# Antibody Fv mutations against a DUF4258 domain-containing protein

The target was a DUF4258 domain-containing protein from unclassified Candidatus Omnitrophota.

Target sequence (residues unprefixed): MVLKFEPWGDDPIFEWDEHNQEKIWIHGIRDFEAEECFENKHFVVPHPKAKSQPEKYRDRFIVRGITEGGRKLLVVVQHKAGTTVRVITAWEE

Starting Fv (heavy chain H: and light chain L:, each numbered sequentially): VH: EVQLQQSGVELVRAGSSVKMSCKASGYTFTSHDINWVKQRPGQGLEWIGYNTPSDDITTYNEKFKGKTTLTVDKSSNTAYMQLRSLTSEDSAVYFCARPEDEDLPNYLGYWGQGTTLTVSS VL: DIQMTQIPSSLSASLGDRVSISCRASQDLSFLLNWYQQKPDGTIKLLIYFANSLQSGVPSRFSGSGSGTDYSLTISNLEQEDIATYFCQQAFDDLITFGGGTKLEIK

Structure prediction before any mutation:
């Protein structure tokens, strides 16, 4: 089900480190491109494992959005405390 | 190159058990779930469950709980499926499959060749 | 469980034709739907993920569409190698379910 209200609100704070930046760079995606998906047209759904493994996945989501450059991305995220979001991986569609 | 190599054809008697294998190569075995899928002759695909090798935790389709046991051997990079109390309804091809991505687990990008099981009375 | 209804169960078409296969879910899948191809020798491969994203190495004559509960796989310019059975699969939750399959034949 597409979420009407995103857990991180309208203005998420992104958690980046070398690990997740390099992980999405393997797929040719920059950190700023993943962030753009949250500001442009997008939708958010719960992670498919959220029901079966809630301990691990209740705070994970899939964001399907578009970058300023027009790239369509699939972004897997973890909602942290408050408005903080950690990008887990990203793929271009 | 990711490969899933399944064990060979099985011909077994009704009432017995069988254990088939799926040997993984070309990736870090503990990084992705191993799914199992049943296909009866001339019929569609039915999902059995998956094992998460890092924790050796299994998630089952409720229909197959009690009929199947999914396990792994990390030292040999091999997943196993055991079927018990075999009947003719268990005659099918069984596939193992791995997700394309460790973080998007429900799209199965890699498939084994299948193991044909025939249960005789 | 999320029920998947796939239509037609079989389909016969000519080389060069455009064909479509329908998949309906018992609930909104939010684009979390995949398509698989099973060749006559039994081998299975992923064709399309997230309703309309082409898997690497899949010819562009394959396309996916749809939203909500209704999805389609379209094959344009049918080729001999497209003889196969096609399955949709919901990826919305961890209780994976497949459509009943569509057997495609070239007449």
């Amino acid at each position: 089900m597409v979420l009407k209200f995103e857990p991180w609100g309208d203005d998420p704070i992104f958690e980046w480190d070398e690990h997740n930046q390099e992980k999405i760079w393997i797929h040719g995606i920059r950190d700023f491109e993943a962030e753009e998906c949250f500001e442009n047209k997008h939708f958010v759904v719960p992670h498919p494992k959220a029901k079966s493994q809630p301990e691990k996945y209740r705070d994970r989501f899939i964001v399907r959005g578009i970058t300023e450059g027009g790239r369509k991305l699939l972004v897997v995220v973890q909602h942290k405390a408050g408005t903080t979001v950690r990008v887990i991986t990203a793929w271009e569609e | 190159e990711v490969q899933l190599q399944q064990s060979g054809v099985e011909l077994v008697r009704a009432g017995s058990s069988v254990k088939m294998s799926c040997k993984a190569s070309g990736y870090t075995f503990t990084s992705h779930d191993i799914n199992w899928v049943k296909q009866r002759p001339g019929q569609g695909l039915e999902w059995i469950g998956y094992n998460t090798p890092s924790d050796d935790i299994t998630t089952y389709n409720e229909k197959f709980k009690g009929k199947t046991t999914l396990t792994v051997d990390k030292s040999s990079n091999t997943a196993y499926m055991q079927l018990r109390s075999l009947t003719s309804e268990d005659s099918a091809v069984y596939f193992c499959a791995r997700p394309e991505d460790e973080d998007l687990p429900n799209y199965l990008g890699y498939w084994g060749q299948g193991t044909t099981l025939t249960v005789s009375s | 469980d999320i029920q998947m209804t796939q239509i037609p169960s079989s389909l016969s078409a000519s080389l060069g034709d455009r064909v479509s296969i329908s998949c309906r879910a018992s609930q909104d899948l939010s684009f979390l739907l995949n398509w698989y191809q099973q060749k006559p020798d039994g081998t299975i491969k992923l064709l399309i993920y997230f309703a309309n994203s082409l898997q690497s190495g899949v010819p562009s004559r394959f396309s996916g569409s749809g939203s909500g509960t209704d999805y389609s796989l379209t094959i344009s310019n049918l080729e001999q190698e497209d003889i196969a059975t096609y399955f949709c699969q919901q990826a919305f939750d961890d209780l994976i379910t497949f459509g009943g399959g569509t057997k495609l034949e070239i007449k």

All structures and binding effects described here came from computation, and none was measured.

## Step 1: H:P105I + L:D94P

H:P105, in CDR-H3, lay against H47 and K49. L:D94, in CDR-L3, touched K49 and S52 and hydrogen-bonded to S52 and, backbone to backbone, to P48. With isoleucine and proline in their places, predicted affinity decreased.

H:I105 touched only P48 and L:P94 only S52, while the H:E102 salt bridge to K23 disappeared. Proline has no backbone NH to donate, which may explain the lost bond to P48, though either mutation could have caused the decline. The starting design remained the incumbent.

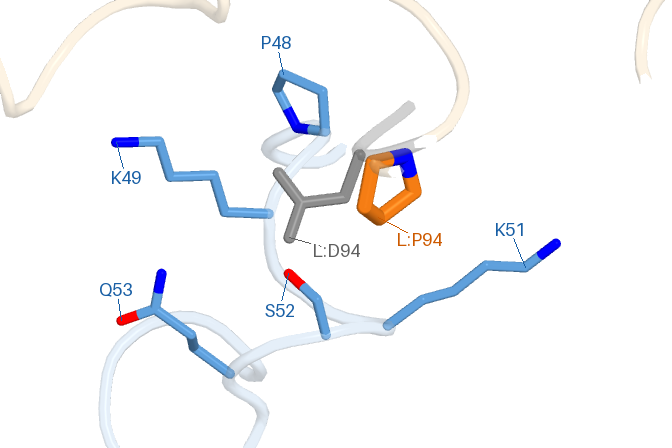
L:D94P beside P48, K49 and S52, with the old side chain gray, the new one orange and target residues blue. Throughout, dashed lines are the polar contacts of just the one model drawn; some don't hold up in repeat predictions, and the text doesn't count them.

## Step 2: H:Y50D

H:Y50, in CDR-H2, rested on K49 and hydrogen-bonded to Q53. Aspartate left computed binding about level, so tyrosine stayed.

H:D50 formed a salt bridge with K49, but the Q53 bond and the L:D94 bond to P48 were lost. The charge pair seemingly just offset those losses.

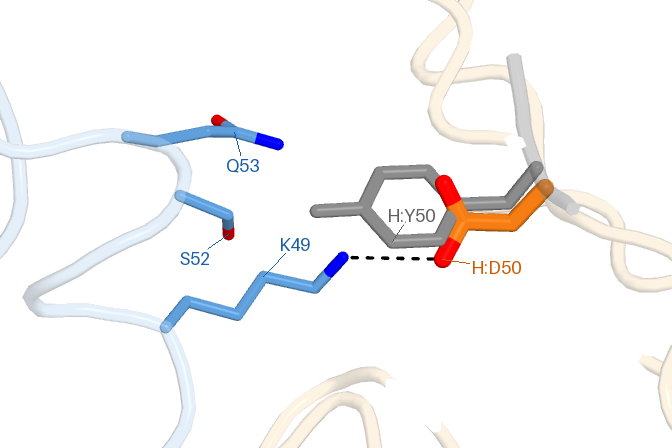
H:Y50D with K49, S52 and Q53.

## Step 3: L:F31Y

L:F31, in CDR-L1, leaned on the strand residue F43. The tyrosine variant ranked about the same and was not kept.

Its ring still met F43, and the added hydroxyl apparently found no useful partner.

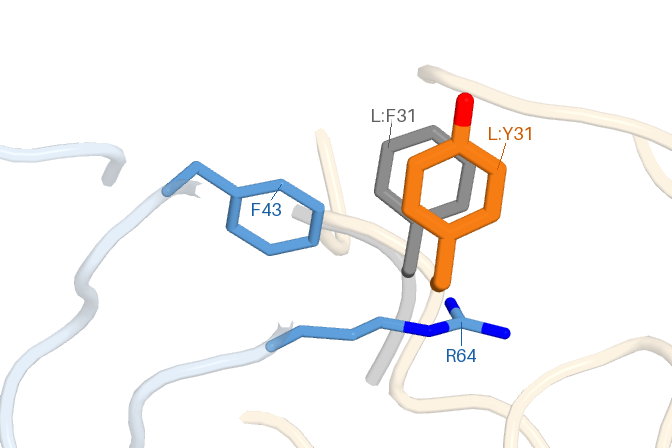
L:F31Y with F43 and R64.

## Step 4: L:F50I

In CDR-L2, L:F50 covered I62, R64 and L74, and made a backbone hydrogen bond to R64. Isoleucine made no appreciable difference to predicted affinity, and the incumbent stood.

L:I50 retained only L74. The contacts did not explain why this smaller footprint cost so little.

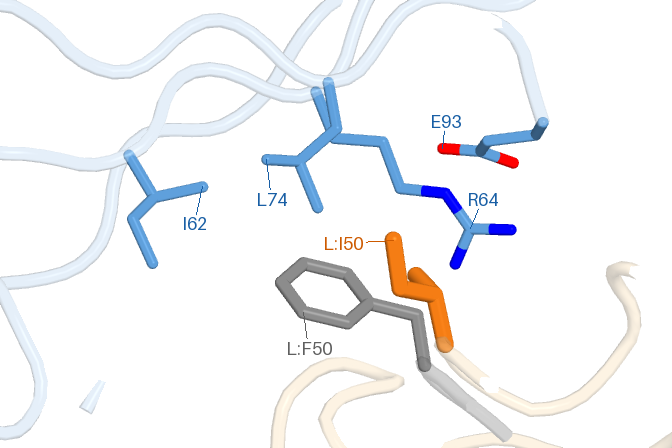
L:F50I with I62, R64 and L74.

## Step 5: H:L104I

H:L104, in CDR-H3, sat against the hydrophobic strand residues I62 and V76. Isoleucine was predicted to stabilize the complex, and this design became the incumbent.

H:I104 kept the same partners. Nearby, H:N106 reached P48 and L:F31 reached V45, while L:F50 packing on R64 and L:D94 packing on S52 lapsed. The β-branched side chain may have seated the loop better on this nonpolar surface.

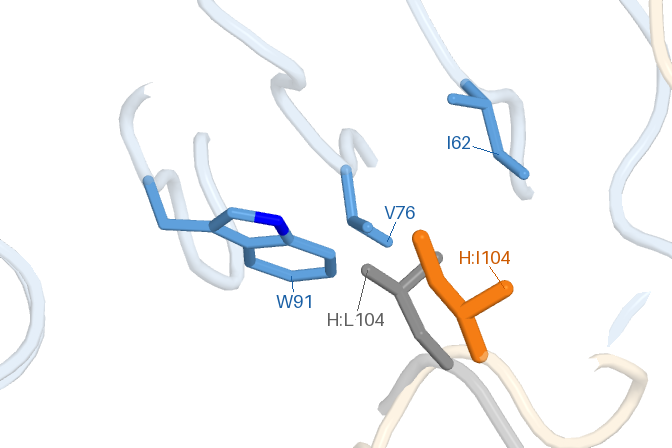
H:L104I with I62, V76 and W91.

## Step 6: H:I104N + L:D93Y

H:I104 contacted I62 and V76, and L:D93, in CDR-L3, formed a salt bridge with K51. Computed binding went down with the pair, which was discarded.

H:N104 left its hydrophobic partners and only grazed H47 and W91. L:Y93 lay against K51 without a charge to pair with it. Both losses plausibly contributed.

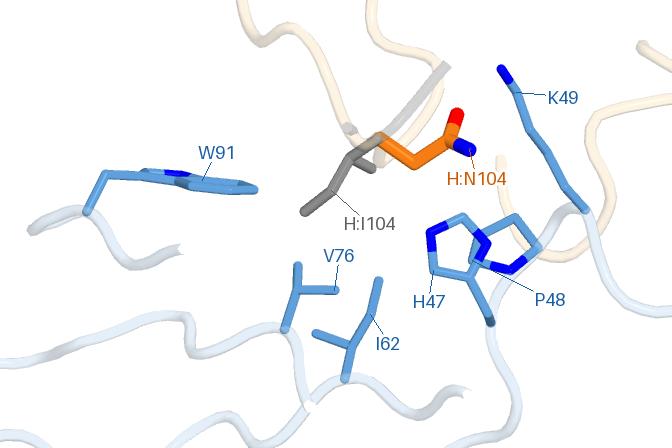
H:I104N with H47, I62, V76 and W91.

## Step 7: H:D101H + H:I104Y

Within CDR-H3, H:D101 touched W91, and H:I104 still met I62 and V76. The calculation showed no clear preference, leaving the incumbent in place.

H:H101 added a hydrogen bond to W91. H:Y104 spread over P48, I62 and W91 but gave up V76, and L:F31 lost V45 and R64. Gains and losses may have cancelled, with the ring supplying the nonpolar surface that asparagine lacked.

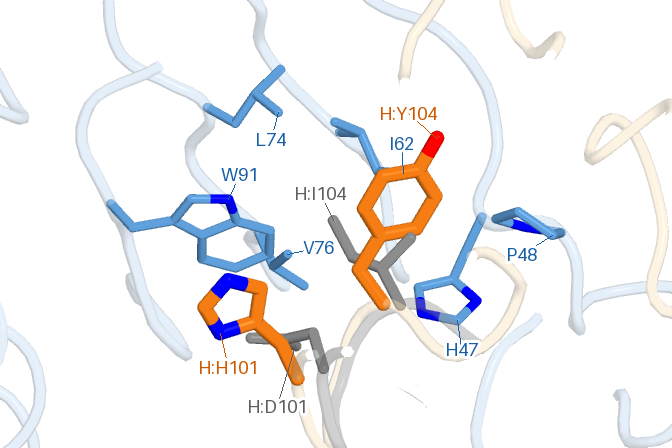
H:I104Y and H:D101H with P48, I62, V76 and W91.

## Step 8: H:D103T + L:Y49L + L:F50P + L:D94F

H:D103 had a salt bridge to K23, a backbone hydrogen bond to H47 and contact with T89. The framework residue L:Y49 brushed L74 and E93, L:F50 engaged R64 and L74, and L:D94 held P48, K49 and S52. This combination was strongly disfavored by the calculation and was dropped.

The complex could not be modelled with confidence, so new contacts were unknown. Removing acids from a basic region while putting proline into CDR-L2 may have been too disruptive.

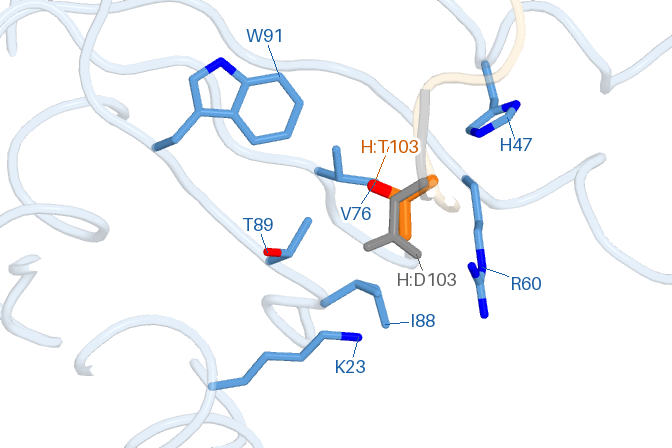
H:D103T with K23, H47, R60 and T89.

## Step 9: H:T52E + H:D103E + L:S30G + L:F92Y

H:D103 engaged K23, H47 and T89 as before. The others made only faint contact: H:T52 with K49 and Q53, L:S30 with V45, and L:F92 with P48. Predicted affinity increased, and all four mutations entered the incumbent.

H:E52 formed a salt bridge with K49 and a hydrogen bond to Q53. H:E103 kept the aspartate's partners, added a salt bridge to R60 and lay along V76 and I88. L:Y92 settled on M1, L:G30 skimmed M1 and V2, and H:D55 paired with K56. Glutamate's reach probably suited these basic residues, although no mutation was isolated.

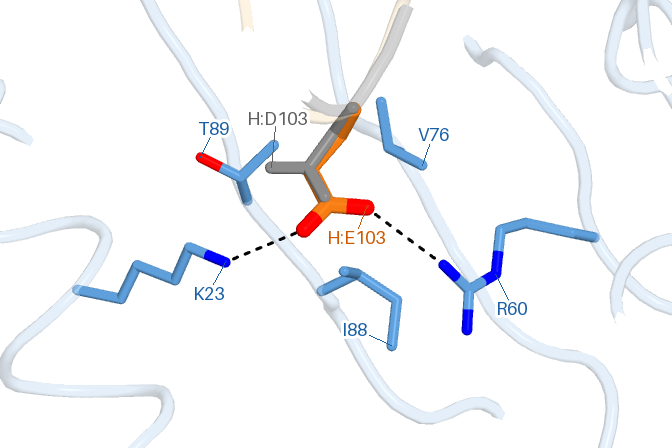
H:D103E with K23, R60, V76, I88 and T89.

## Step 10: H:D33S + H:Y50E + L:F31I + L:A91G

H:D33, in CDR-H1, formed a salt bridge with K49, and H:Y50 met K49 and Q53. L:F31 spanned F43, V45 and R64, while L:A91 lay at the edge of P48. Computed binding went down sharply, so none of these mutations was retained.

H:S33 had no stable contact. H:E50 paired with K49 but lost Q53, L:I31 lost V45, and L:G91 remained peripheral. The bridge from H:D55 to K56 also broke. Since an acid at H:50 had been tolerated alone, losing H:D33 or the L:F31 ring was a plausible cause.

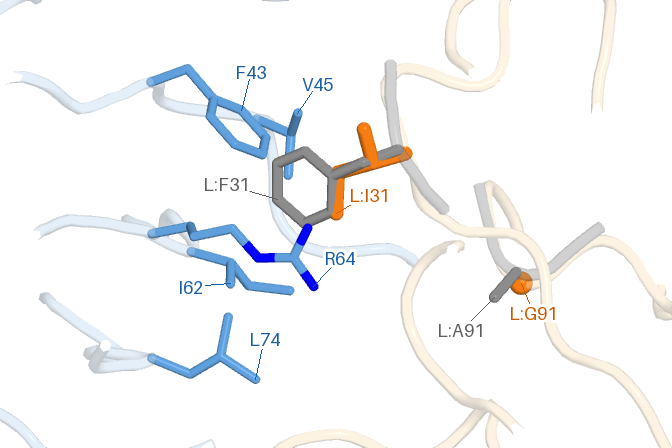
L:F31I and L:A91G with F43, V45 and R64.

## Step 11: L:S53Y

L:S53, in CDR-L2, hydrogen-bonded to R64 and E93. The tyrosine variant ranked worse, and serine was kept.

L:Y53 lay across R64, L74 and E93 without those bonds. These charged partners evidently preferred a compact hydroxyl to a broad ring.

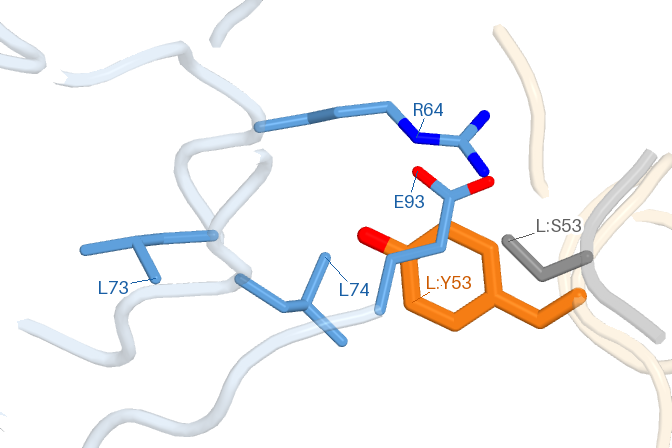
L:S53Y with R64, L74 and E93.

## Step 12: H:D101F + H:Y107V

H:D101 and H:Y107, both in CDR-H3, touched W91. The calculation favored the double mutant, making it the incumbent.

H:F101 contacted both L74 and W91, whereas H:V107 made no lasting contact. H:E102 gained a backbone hydrogen bond to W91, and H:E103 lost its bridge to K23. A nonpolar ring likely suited this patch better than a carboxylate, though H:Y107V may also have helped.

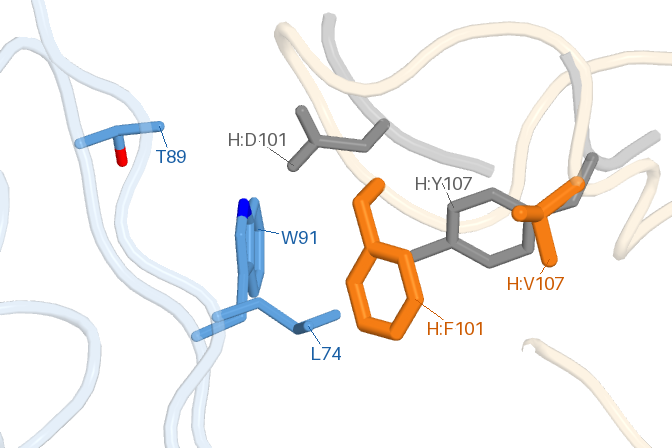
H:D101F and H:Y107V with L74, T89 and W91.

## Step 13: H:E102L + L:D28S + L:G30L + L:D94G

H:E102 had its backbone bond to W91. L:D28 touched M1 and bonded to its backbone, L:G30 skimmed M1 and V2, and L:D94 held P48, K49 and S52. Together the mutations were predicted to destabilize the complex, and the incumbent was unchanged.

H:L102 only brushed T89 and W91, and L:S28 let go of M1. L:G94 kept just the P48 backbone bond. L:L30 found V45, apparently too little to offset the lost polar contacts.

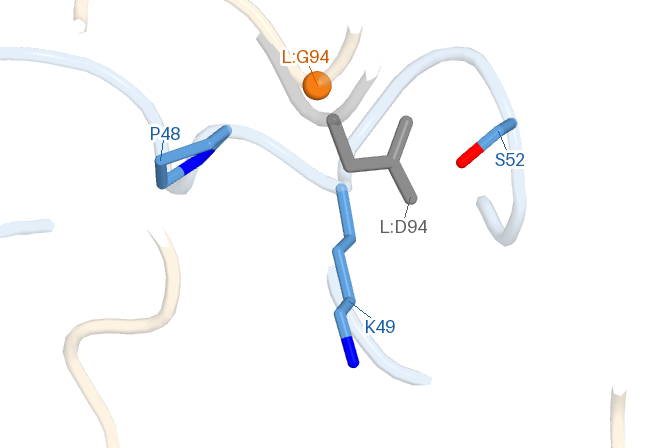
L:D94G with P48, K49 and S52.

## Step 14: L:D28V + L:G30D + L:Y49F + L:Y92N

L:D28 and L:Y92 each touched M1 and bonded to its backbone. L:G30 grazed M1 and V2, and L:Y49 rested on E93. Predicted affinity held roughly steady, and the set was not adopted.

L:V28 kept only packing on M1, and L:N92 only the hydrogen bond. L:D30 gained contact with V2 and a bond to its backbone, while L:F49 still met E93. The target's N-terminus seemed to accept alternative arrangements.

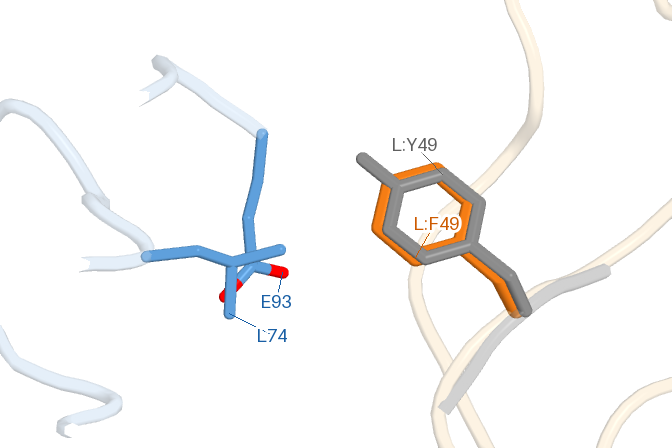
L:Y49F with L74 and E93.

## Step 15: H:F101S + H:E103D

H:F101 covered L74 and W91. H:E103 paired with R60, made a backbone bond to H47 and lay along V76, I88 and T89. The shorter side chains ranked worse and were not carried forward.

H:S101 touched only W91. H:D103 regained K23 but lost R60, V76 and I88, and the H:E102 bond to W91 vanished. Reduced coverage of the strands was the likely cost.

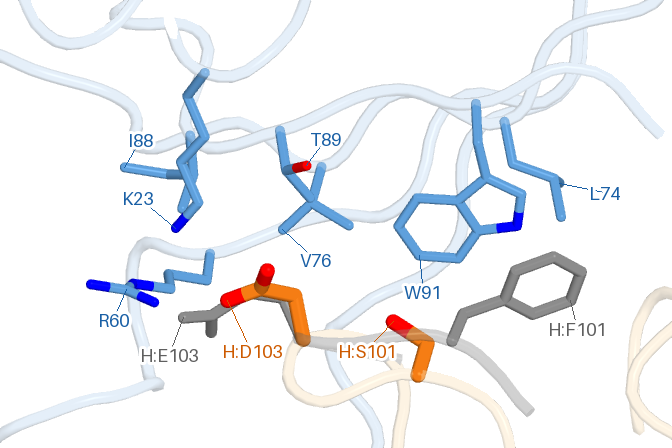
H:E103D and H:F101S with K23, R60, L74, V76 and W91.

## Final design

The best design came from step 12 and carried H:T52E + H:D101F + H:D103E + H:L104I + H:Y107V + L:S30G + L:F92Y. It ranked far better than the start, with a confidently predicted interface.

Final Fv: VH: EVQLQQSGVELVRAGSSVKMSCKASGYTFTSHDINWVKQRPGQGLEWIGYNEPSDDITTYNEKFKGKTTLTVDKSSNTAYMQLRSLTSEDSAVYFCARPEFEEIPNVLGYWGQGTTLTVSS VL: DIQMTQIPSSLSASLGDRVSISCRASQDLGFLLNWYQQKPDGTIKLLIYFANSLQSGVPSRFSGSGSGTDYSLTISNLEQEDIATYFCQQAYDDLITFGGGTKLEIK

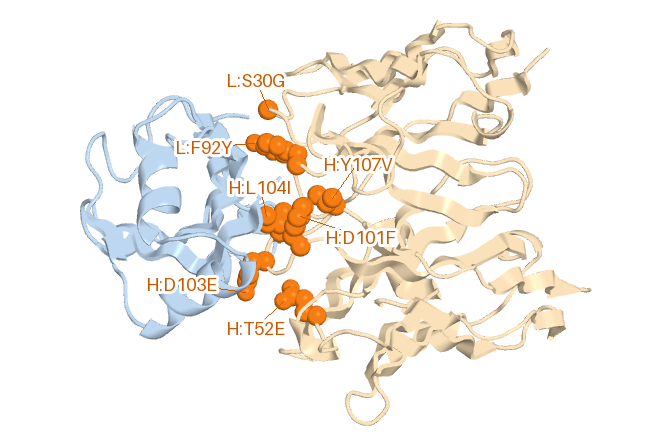
The whole final complex, with the target pale blue, the binder pale orange and side chains that differ from the start as orange spheres.

## What this target wants

The predictions favored hydrophobic side chains against the target's strands: phenylalanine at H:101 on L74 and W91, isoleucine at H:104 on I62, L74 and V76, and an aromatic ring at L:31 on F43. Only the H:104 gain was isolated.

They also favored acids facing the basic residues, with H:D33 and H:E52 at K49, H:D55 at K56, and the long H:E103 reaching R60. H:P105 and L:D94 held the loop from H47 to K49, and a small hydroxyl at L:53 suited R64 and E93. H:50, L:50 and the contacts at the target's N-terminus tolerated some substitution.

The calculations argued against a bulky ring at L:53. From combined mutations, and so less certainly, they also argued against small polar residues at H:101 or H:104, shortening H:E103, replacing H:P105, and removing the acids at H:33, L:93 or L:94.